The target was ribosome maturation factor RimM from Terriglobus.

Target sequence: MTQNSKEWVTLARVVRPQGRRGEVLCDLFTDFPDQFKDRPEVSLLTPGGLRTDGFVEDHWMPVGRSAGRIVLKLRGSESIQEAEDLGKSEVQIAADERVALDDQTYYVNDLIGCVLTDGETEIGTVDDMHFPQDPQGKRIETAAAIFVVTRANGDEVMIPFANDFVAKIDITAKRIEMQLPHGLVDMNG

Starting minibinder: HHPTEREISRMIRETLAEVIVDQLIVLKNMIEEGGPKPDRYIPKLLKAIRNTAKVLLEYLEEDAKQ

All the structures and binding effects here came from computation, and none was measured.

We begin with K44Q, on the binder's second helix, where Lys44 lay against the target's Glu156. With this mutation in place, predicted binding was about the same as for the starting design, which remained the incumbent. Glutamine kept the contact, although the binder's Tyr41 slipped off the target's Met158. The positive charge was apparently dispensable here.

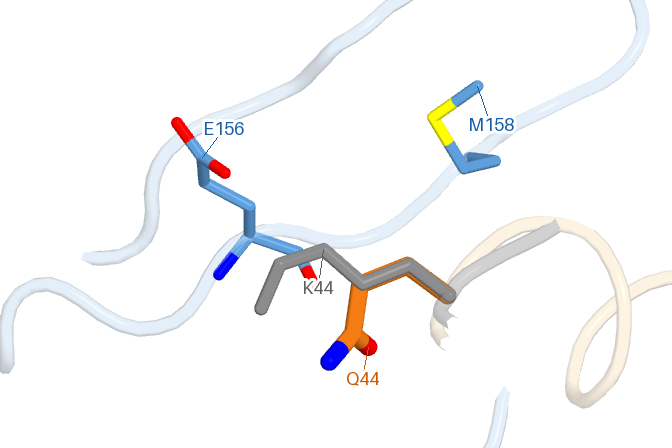
K44Q near the target's Glu156 and Met158, with the old binder overlaid on the new pose; in close-ups, old side chains are gray, new ones orange and target residues blue. Only one of the repeated predictions is pictured each time, with dashes for its possible hydrogen bonds; only those that persist from model to model count as bonds in the text.

The next mutant combined I25L, E33I, L45Y and R50A. On the target, Ile25 had touched Pro132 and Ile140, Leu45 had rested on Met158, Arg50 had grazed Gly189, and Glu33 had no lasting partner. The set seemed to hurt predicted binding and was dropped. Tyr45 hydrogen-bonded to the target's His130, but Leu25 lost Ile140, and the binder's Val26, Met30 and Lys37 each lost a contact. Perhaps the bulky tyrosine disturbed its neighbors, though no single mutation could be blamed.

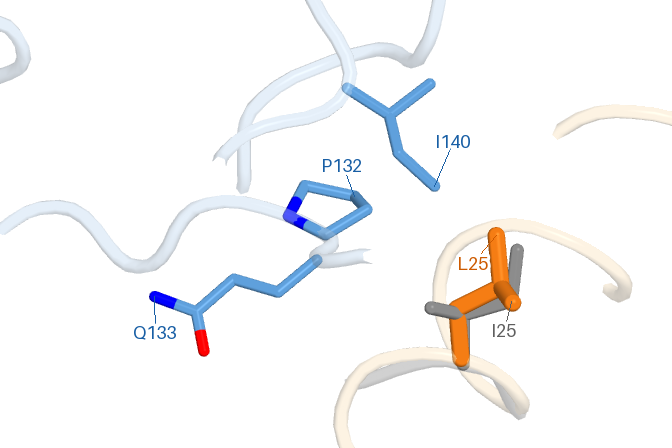
I25L beside the target's Pro132, Gln133 and Ile140.

Then came L16I, A48L, N51F and Y59F. Ala48 had sat on the target's Met158, Asn51 had touched Leu184 and hydrogen-bonded to Asp186, and Leu16 and Tyr59 had only brushed the surface. These mutations rendered the binder less potent in the prediction, so the incumbent stayed. Ile16 and Leu48 gained hydrophobic contacts, but Phe51 met Asp186 with a ring that could not supply the hydrogen bond. That mismatch may have outweighed the extra packing.

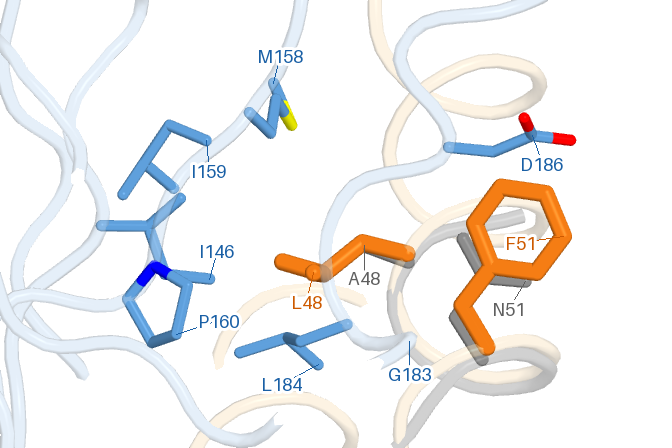
N51F and A48L near the target's Met158, Pro160, Leu184 and Asp186, with the old binder overlaid.

Over on the first helix, T15L replaced a threonine that touched the target's Asp164 and Phe165 and hydrogen-bonded to the aspartate. With leucine there, computed binding was on a par with the incumbent's, and the mutation was not kept. Leucine held both contacts without the hydrogen bond, suggesting that covering this spot mattered more than the hydroxyl did.

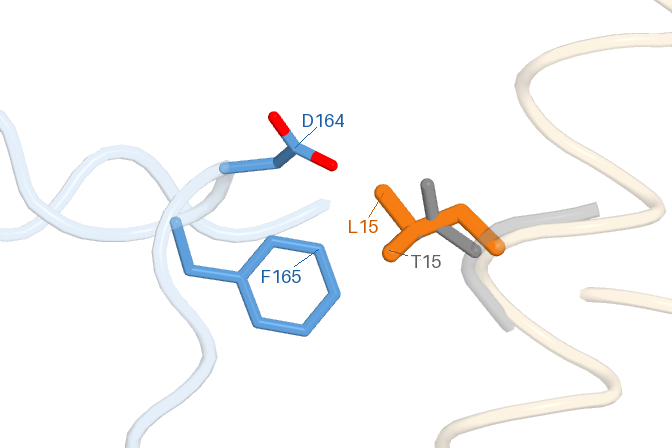
T15L against the target's Asp164 and Phe165.

Y41I took out a well-connected tyrosine, hydrogen-bonded to the target's Asp128 and nestled against His130, Val148 and Met158. It seemed not to matter for predicted binding, and the incumbent held. Of those partners, isoleucine retained just Met158. Meanwhile the binder's Gln23 settled onto the target's Ile146, and Leu45 left Met158. The tyrosine was evidently less important than its contacts implied.

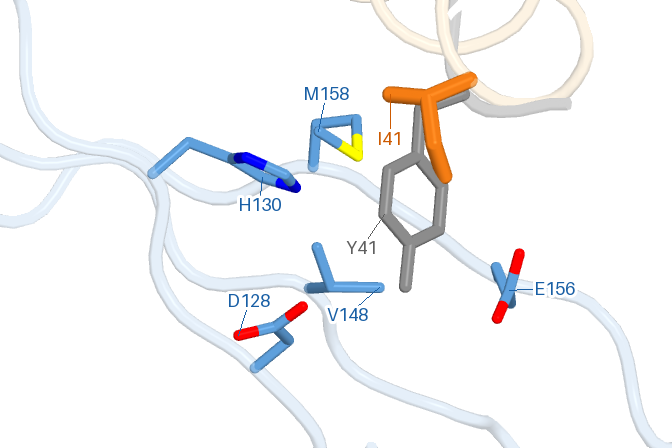
Y41I among the target's Asp128, His130, Val148, Glu156 and Met158.

Now consider N29Q. Asn29, on the first helix, lay against the target's Gln133 and hydrogen-bonded to its backbone. The mutation made the binder more potent in the model, and this mutant became the incumbent. Glutamine bonded to the backbones of both Phe131 and Gln133 and also leaned on Pro132. The binder's Asp22 and Val26 gained contacts, while Ile25 lost one. The extra methylene probably let the amide reach more of this loop, whose exposed backbone offered ready hydrogen-bond partners.

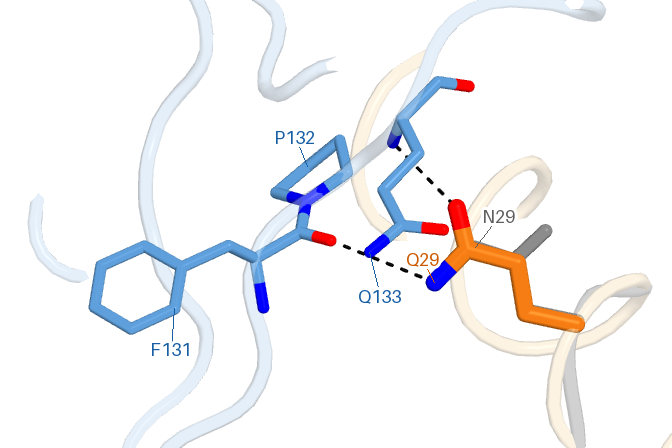
N29Q at the target's Phe131, Pro132 and Gln133, with the old binder overlaid.

E5P changed a glutamate near the start of the first helix that had no regular contact with the target. With proline in place, expected binding matched the incumbent's, so Glu5 stayed. Proline made no lasting contact either, and helices often tolerate it in their first turn.

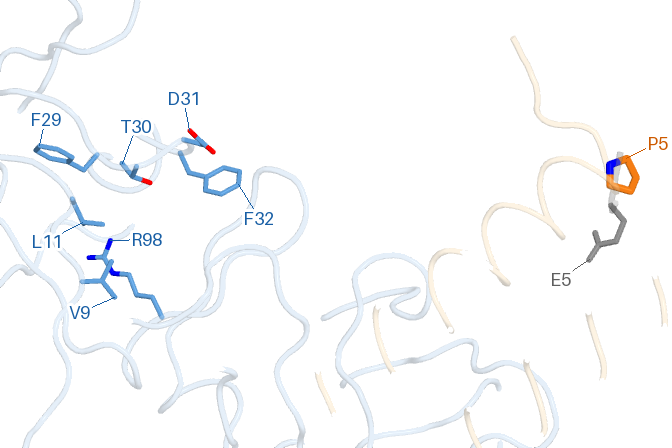
E5P, with target residues including Phe29, Thr30, Asp31 and Phe32.

V21G removed another first-helix side chain that had no settled partner on the target. It appeared to make little difference to computed binding and was not adopted. Glycine made no contact, and the neighboring Asp22 lost its touch on the target's Pro132. Glycine tends to loosen helices, but no clear cost showed here.

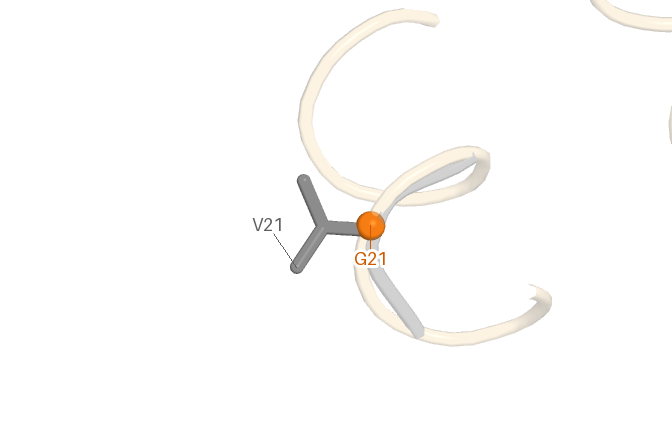
V21G, with no target residue near enough to draw.

Q23M altered a glutamine that only skimmed the target's Ile146 and Pro160. It left the binder neither more nor less potent in the prediction, and the incumbent stood. Methionine did settle against Ile146, a sensible hydrophobic pairing, but apparently too small a gain by itself.

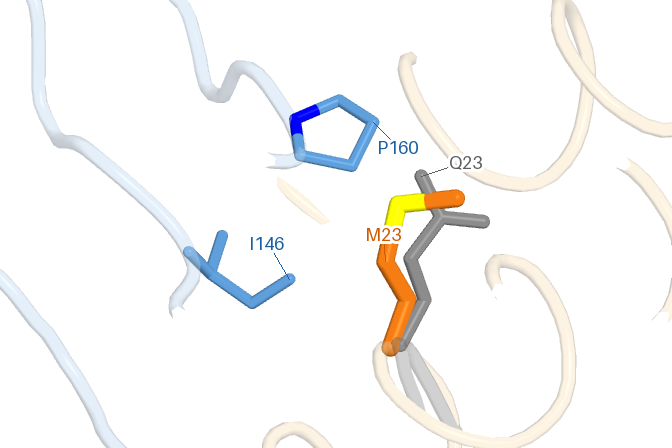
Q23M beside the target's Ile146 and Pro160.

Q23M then returned alongside Y41L, A53K and L57A. Gln23 had been skimming that same patch, Tyr41 had spanned the target's Asp128, His130, Val148 and Met158, and Ala53 and Leu57 had no stable partners. With all four in place, predicted binding was stronger, and this mutant took over as the incumbent. Met23 now covered both Ile146 and Pro160, Leu41 rested on Val148, and positions 53 and 57 stayed clear of the target. The binder's Lys47 gained a salt bridge to the target's Asp186, while Asn51 lost Leu184. Flexible aliphatic side chains may have let the helices seat better, but the credit belonged to the combination.

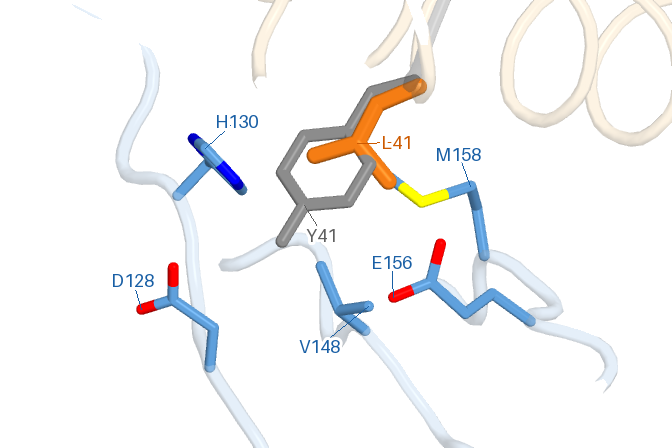
Y41L among the target's Asp128, His130, Val148, Glu156 and Met158.

The following mutant carried L16F, D22Y, R40P and L45I. On the target, Leu16 had touched Phe165 and Leu45 had touched Met158. Arg40 had formed a salt bridge with Glu156, and Asp22 had hydrogen-bonded to the backbone of Ala144. The set seemed to hurt predicted binding severely and was discarded. No reliable bound arrangement emerged, so there were no new contacts to inspect. A proline in the second helix and a large ring replacing a backbone-bonded aspartate were both plausible causes.

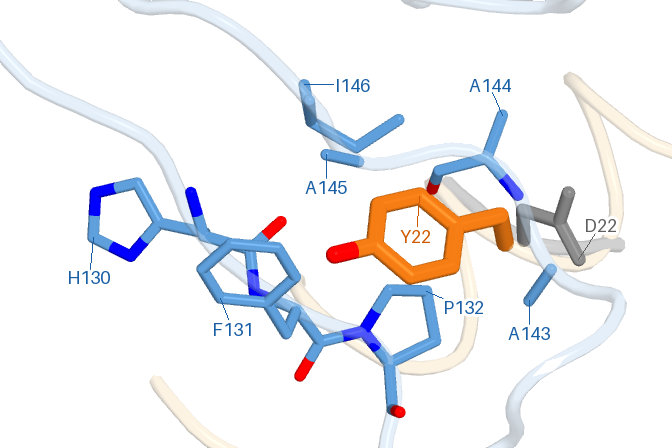
D22Y overlaid on the earlier design's pose, near the target's Pro132, Ala143 and Ala144.

K44E, K47M, A48M and V55S all fell on the second helix. Lys44 had faced the target's Glu156, Lys47 had paired with Asp186, Ala48 had touched Met158, and Val55 had lain on Gly183 and Leu184. Together they rendered the binder far less potent in the model, and none was kept. The binder docked differently, with Glu44 and Met47 just grazing the target's Met187. Glutamine had been tolerated at position 44, but glutamate could have repelled Glu156, and the loss of the Lys47 salt bridge may have added to the damage.

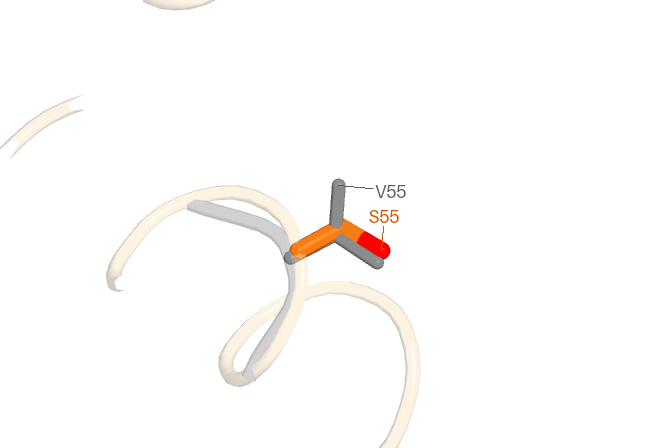
V55S, with the old binder overlaid on the new pose.

Next were I12L, K37Y, L41Y and V55T. Ile12 had brushed the target's Pro181, Lys37 had formed a salt bridge with Asp128, Leu41 had touched Val148, and Val55 had covered Gly183 and Leu184. With these in place, computed binding was far weaker than for the incumbent, which was retained. The pose changed, and none of the four held a contact. Since earlier designs had accommodated Tyr41, the lost charge pair or the more polar residue at 55 seemed likelier suspects, though neither was tested alone.

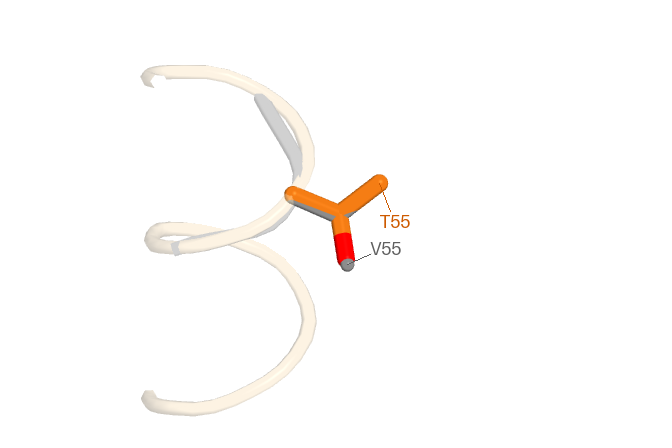
V55T, with the old binder overlaid on the new pose.

T52A shortened a second-helix threonine that lay against the target's Leu184. It appeared to harm predicted binding greatly, and Thr52 stayed. The binder moved to another pose, where alanine had no lasting partner. The branched threonine may have helped anchor this end of the helix.

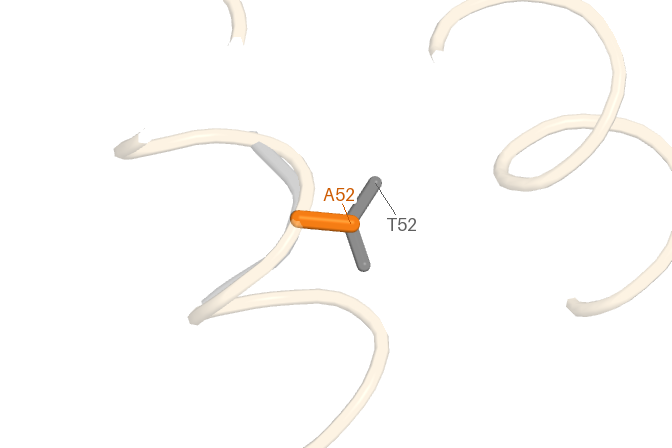
T52A, with the old binder overlaid on the new pose.

I25M replaced a first-helix isoleucine resting on the target's Pro132. It made the binder far less potent in the prediction and was rejected. The model found no convincing pose. A compact, branched side chain might suit the proline ring better than a flexible one, but that one contact hardly explained so large a drop.

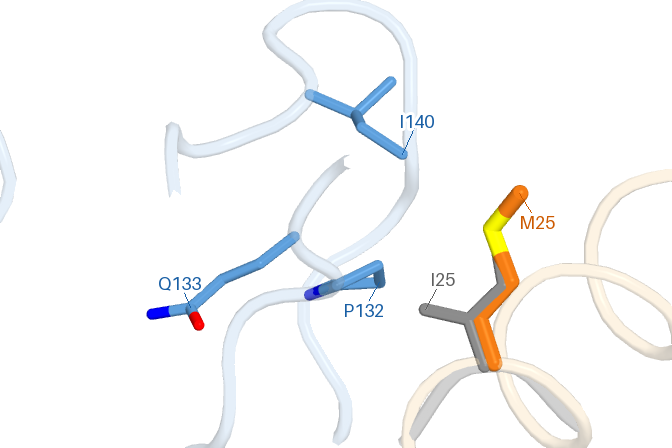
I25M overlaid on the earlier design's pose, beside the target's Pro132, Gln133 and Ile140.

Another mutant joined Q29D, K37R, L45T and V55I. Gln29 had gripped the target's backbone at Phe131 and Gln133, Lys37 had paired with Asp128, Leu45 had covered Met158, and Val55 had touched Gly183 and Leu184. With these mutations, expected binding was weaker, and the incumbent remained. Arg37 preserved the salt bridge and Ile55 added Pro181. However, Asp29 lost Phe131 and Pro132, Thr45 scarcely reached Met158, and the binder's Leu16 and Thr52 lost their packing. The shorter side chains at 29 and 45 may have been responsible.

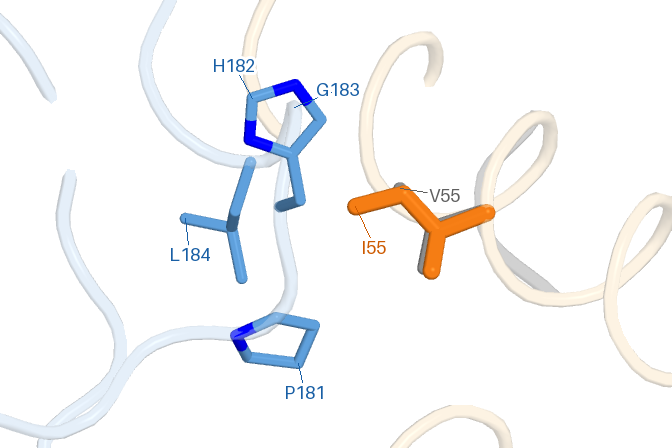
V55I near the target's Pro181, His182, Gly183 and Leu184.

E5P was tried again, now on the incumbent carrying Met23 and Leu41, where Glu5 still had no steady partner. This time it seemed to hurt predicted binding badly, and it was dropped. The pose changed, yet Pro5 made no lasting contact, so the contacts offered no explanation. The same mutation had been neutral before, which suggested that this incumbent's modelled pose was easily upset. The other steep drops therefore deserved caution too.

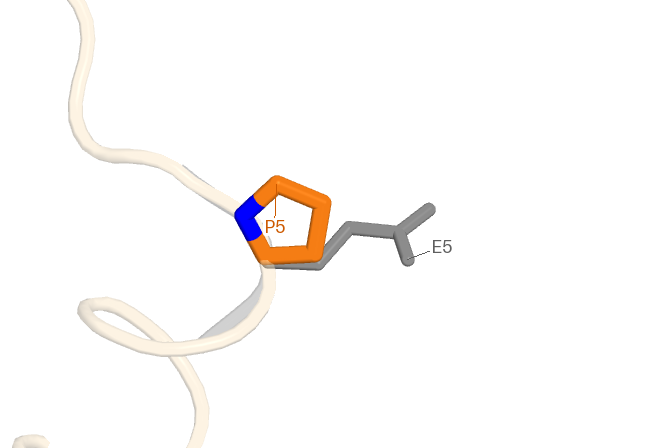
E5P, with the old binder overlaid on the new pose.

The best design overall thus carried Q23M, N29Q, Y41L, A53K and L57A. It was predicted to bind better than the starting design, with a confidently modelled interface.

Final sequence: HHPTEREISRMIRETLAEVIVDMLIVLKQMIEEGGPKPDRLIPKLLKAIRNTKKVLAEYLEEDAKQ

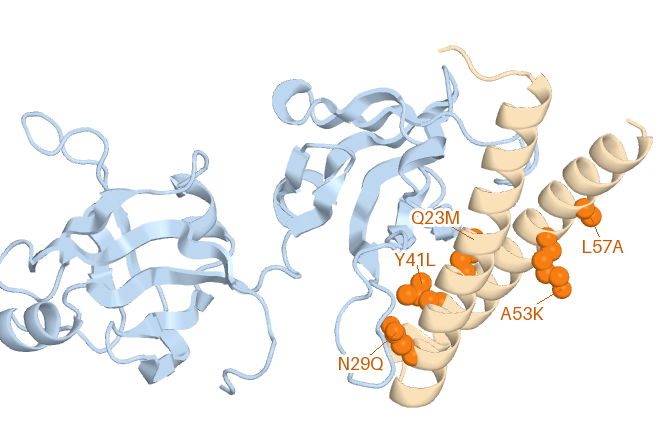
The final complex, with the target pale blue, the binder pale orange and side chains that differ from the start as orange spheres.

So what did this target want? On the binder's first helix, the predictions favored glutamine at 29, long enough to bond to the backbone of the target's Phe131 and Gln133. That was the only gain traced to a single mutation. They also favored keeping Ile25 and Val26 around the target's Pro132, and Asp22 at the backbone of Ala144. Hydrophobic Leu16, Val19 and Met23 covered the target's Phe165, Pro160 and Ile146, although Met23 appeared in an improved design only with other mutations.

On the second helix, the favored design set nonpolar Leu41, Leu45 and Ala48 over the target's Val148 and Met158, and branched Thr52 and Val55 on Leu184. Around them, Lys37, Arg40 and Lys47 paired with the target's acidic Asp128, Glu156 and Asp186. Positions 15 and 44 had some latitude, tolerating leucine and glutamine respectively.

The predictions argued against alanine at 52, methionine at 25 and, in the final background, proline at 5. Less certainly, since they came in groups, the changes to avoid included proline at 40, an acid facing the target's Glu156, the removal of salt bridges, and polar residues at 45 or 55. Extra contacts alone were no guarantee of better predicted binding.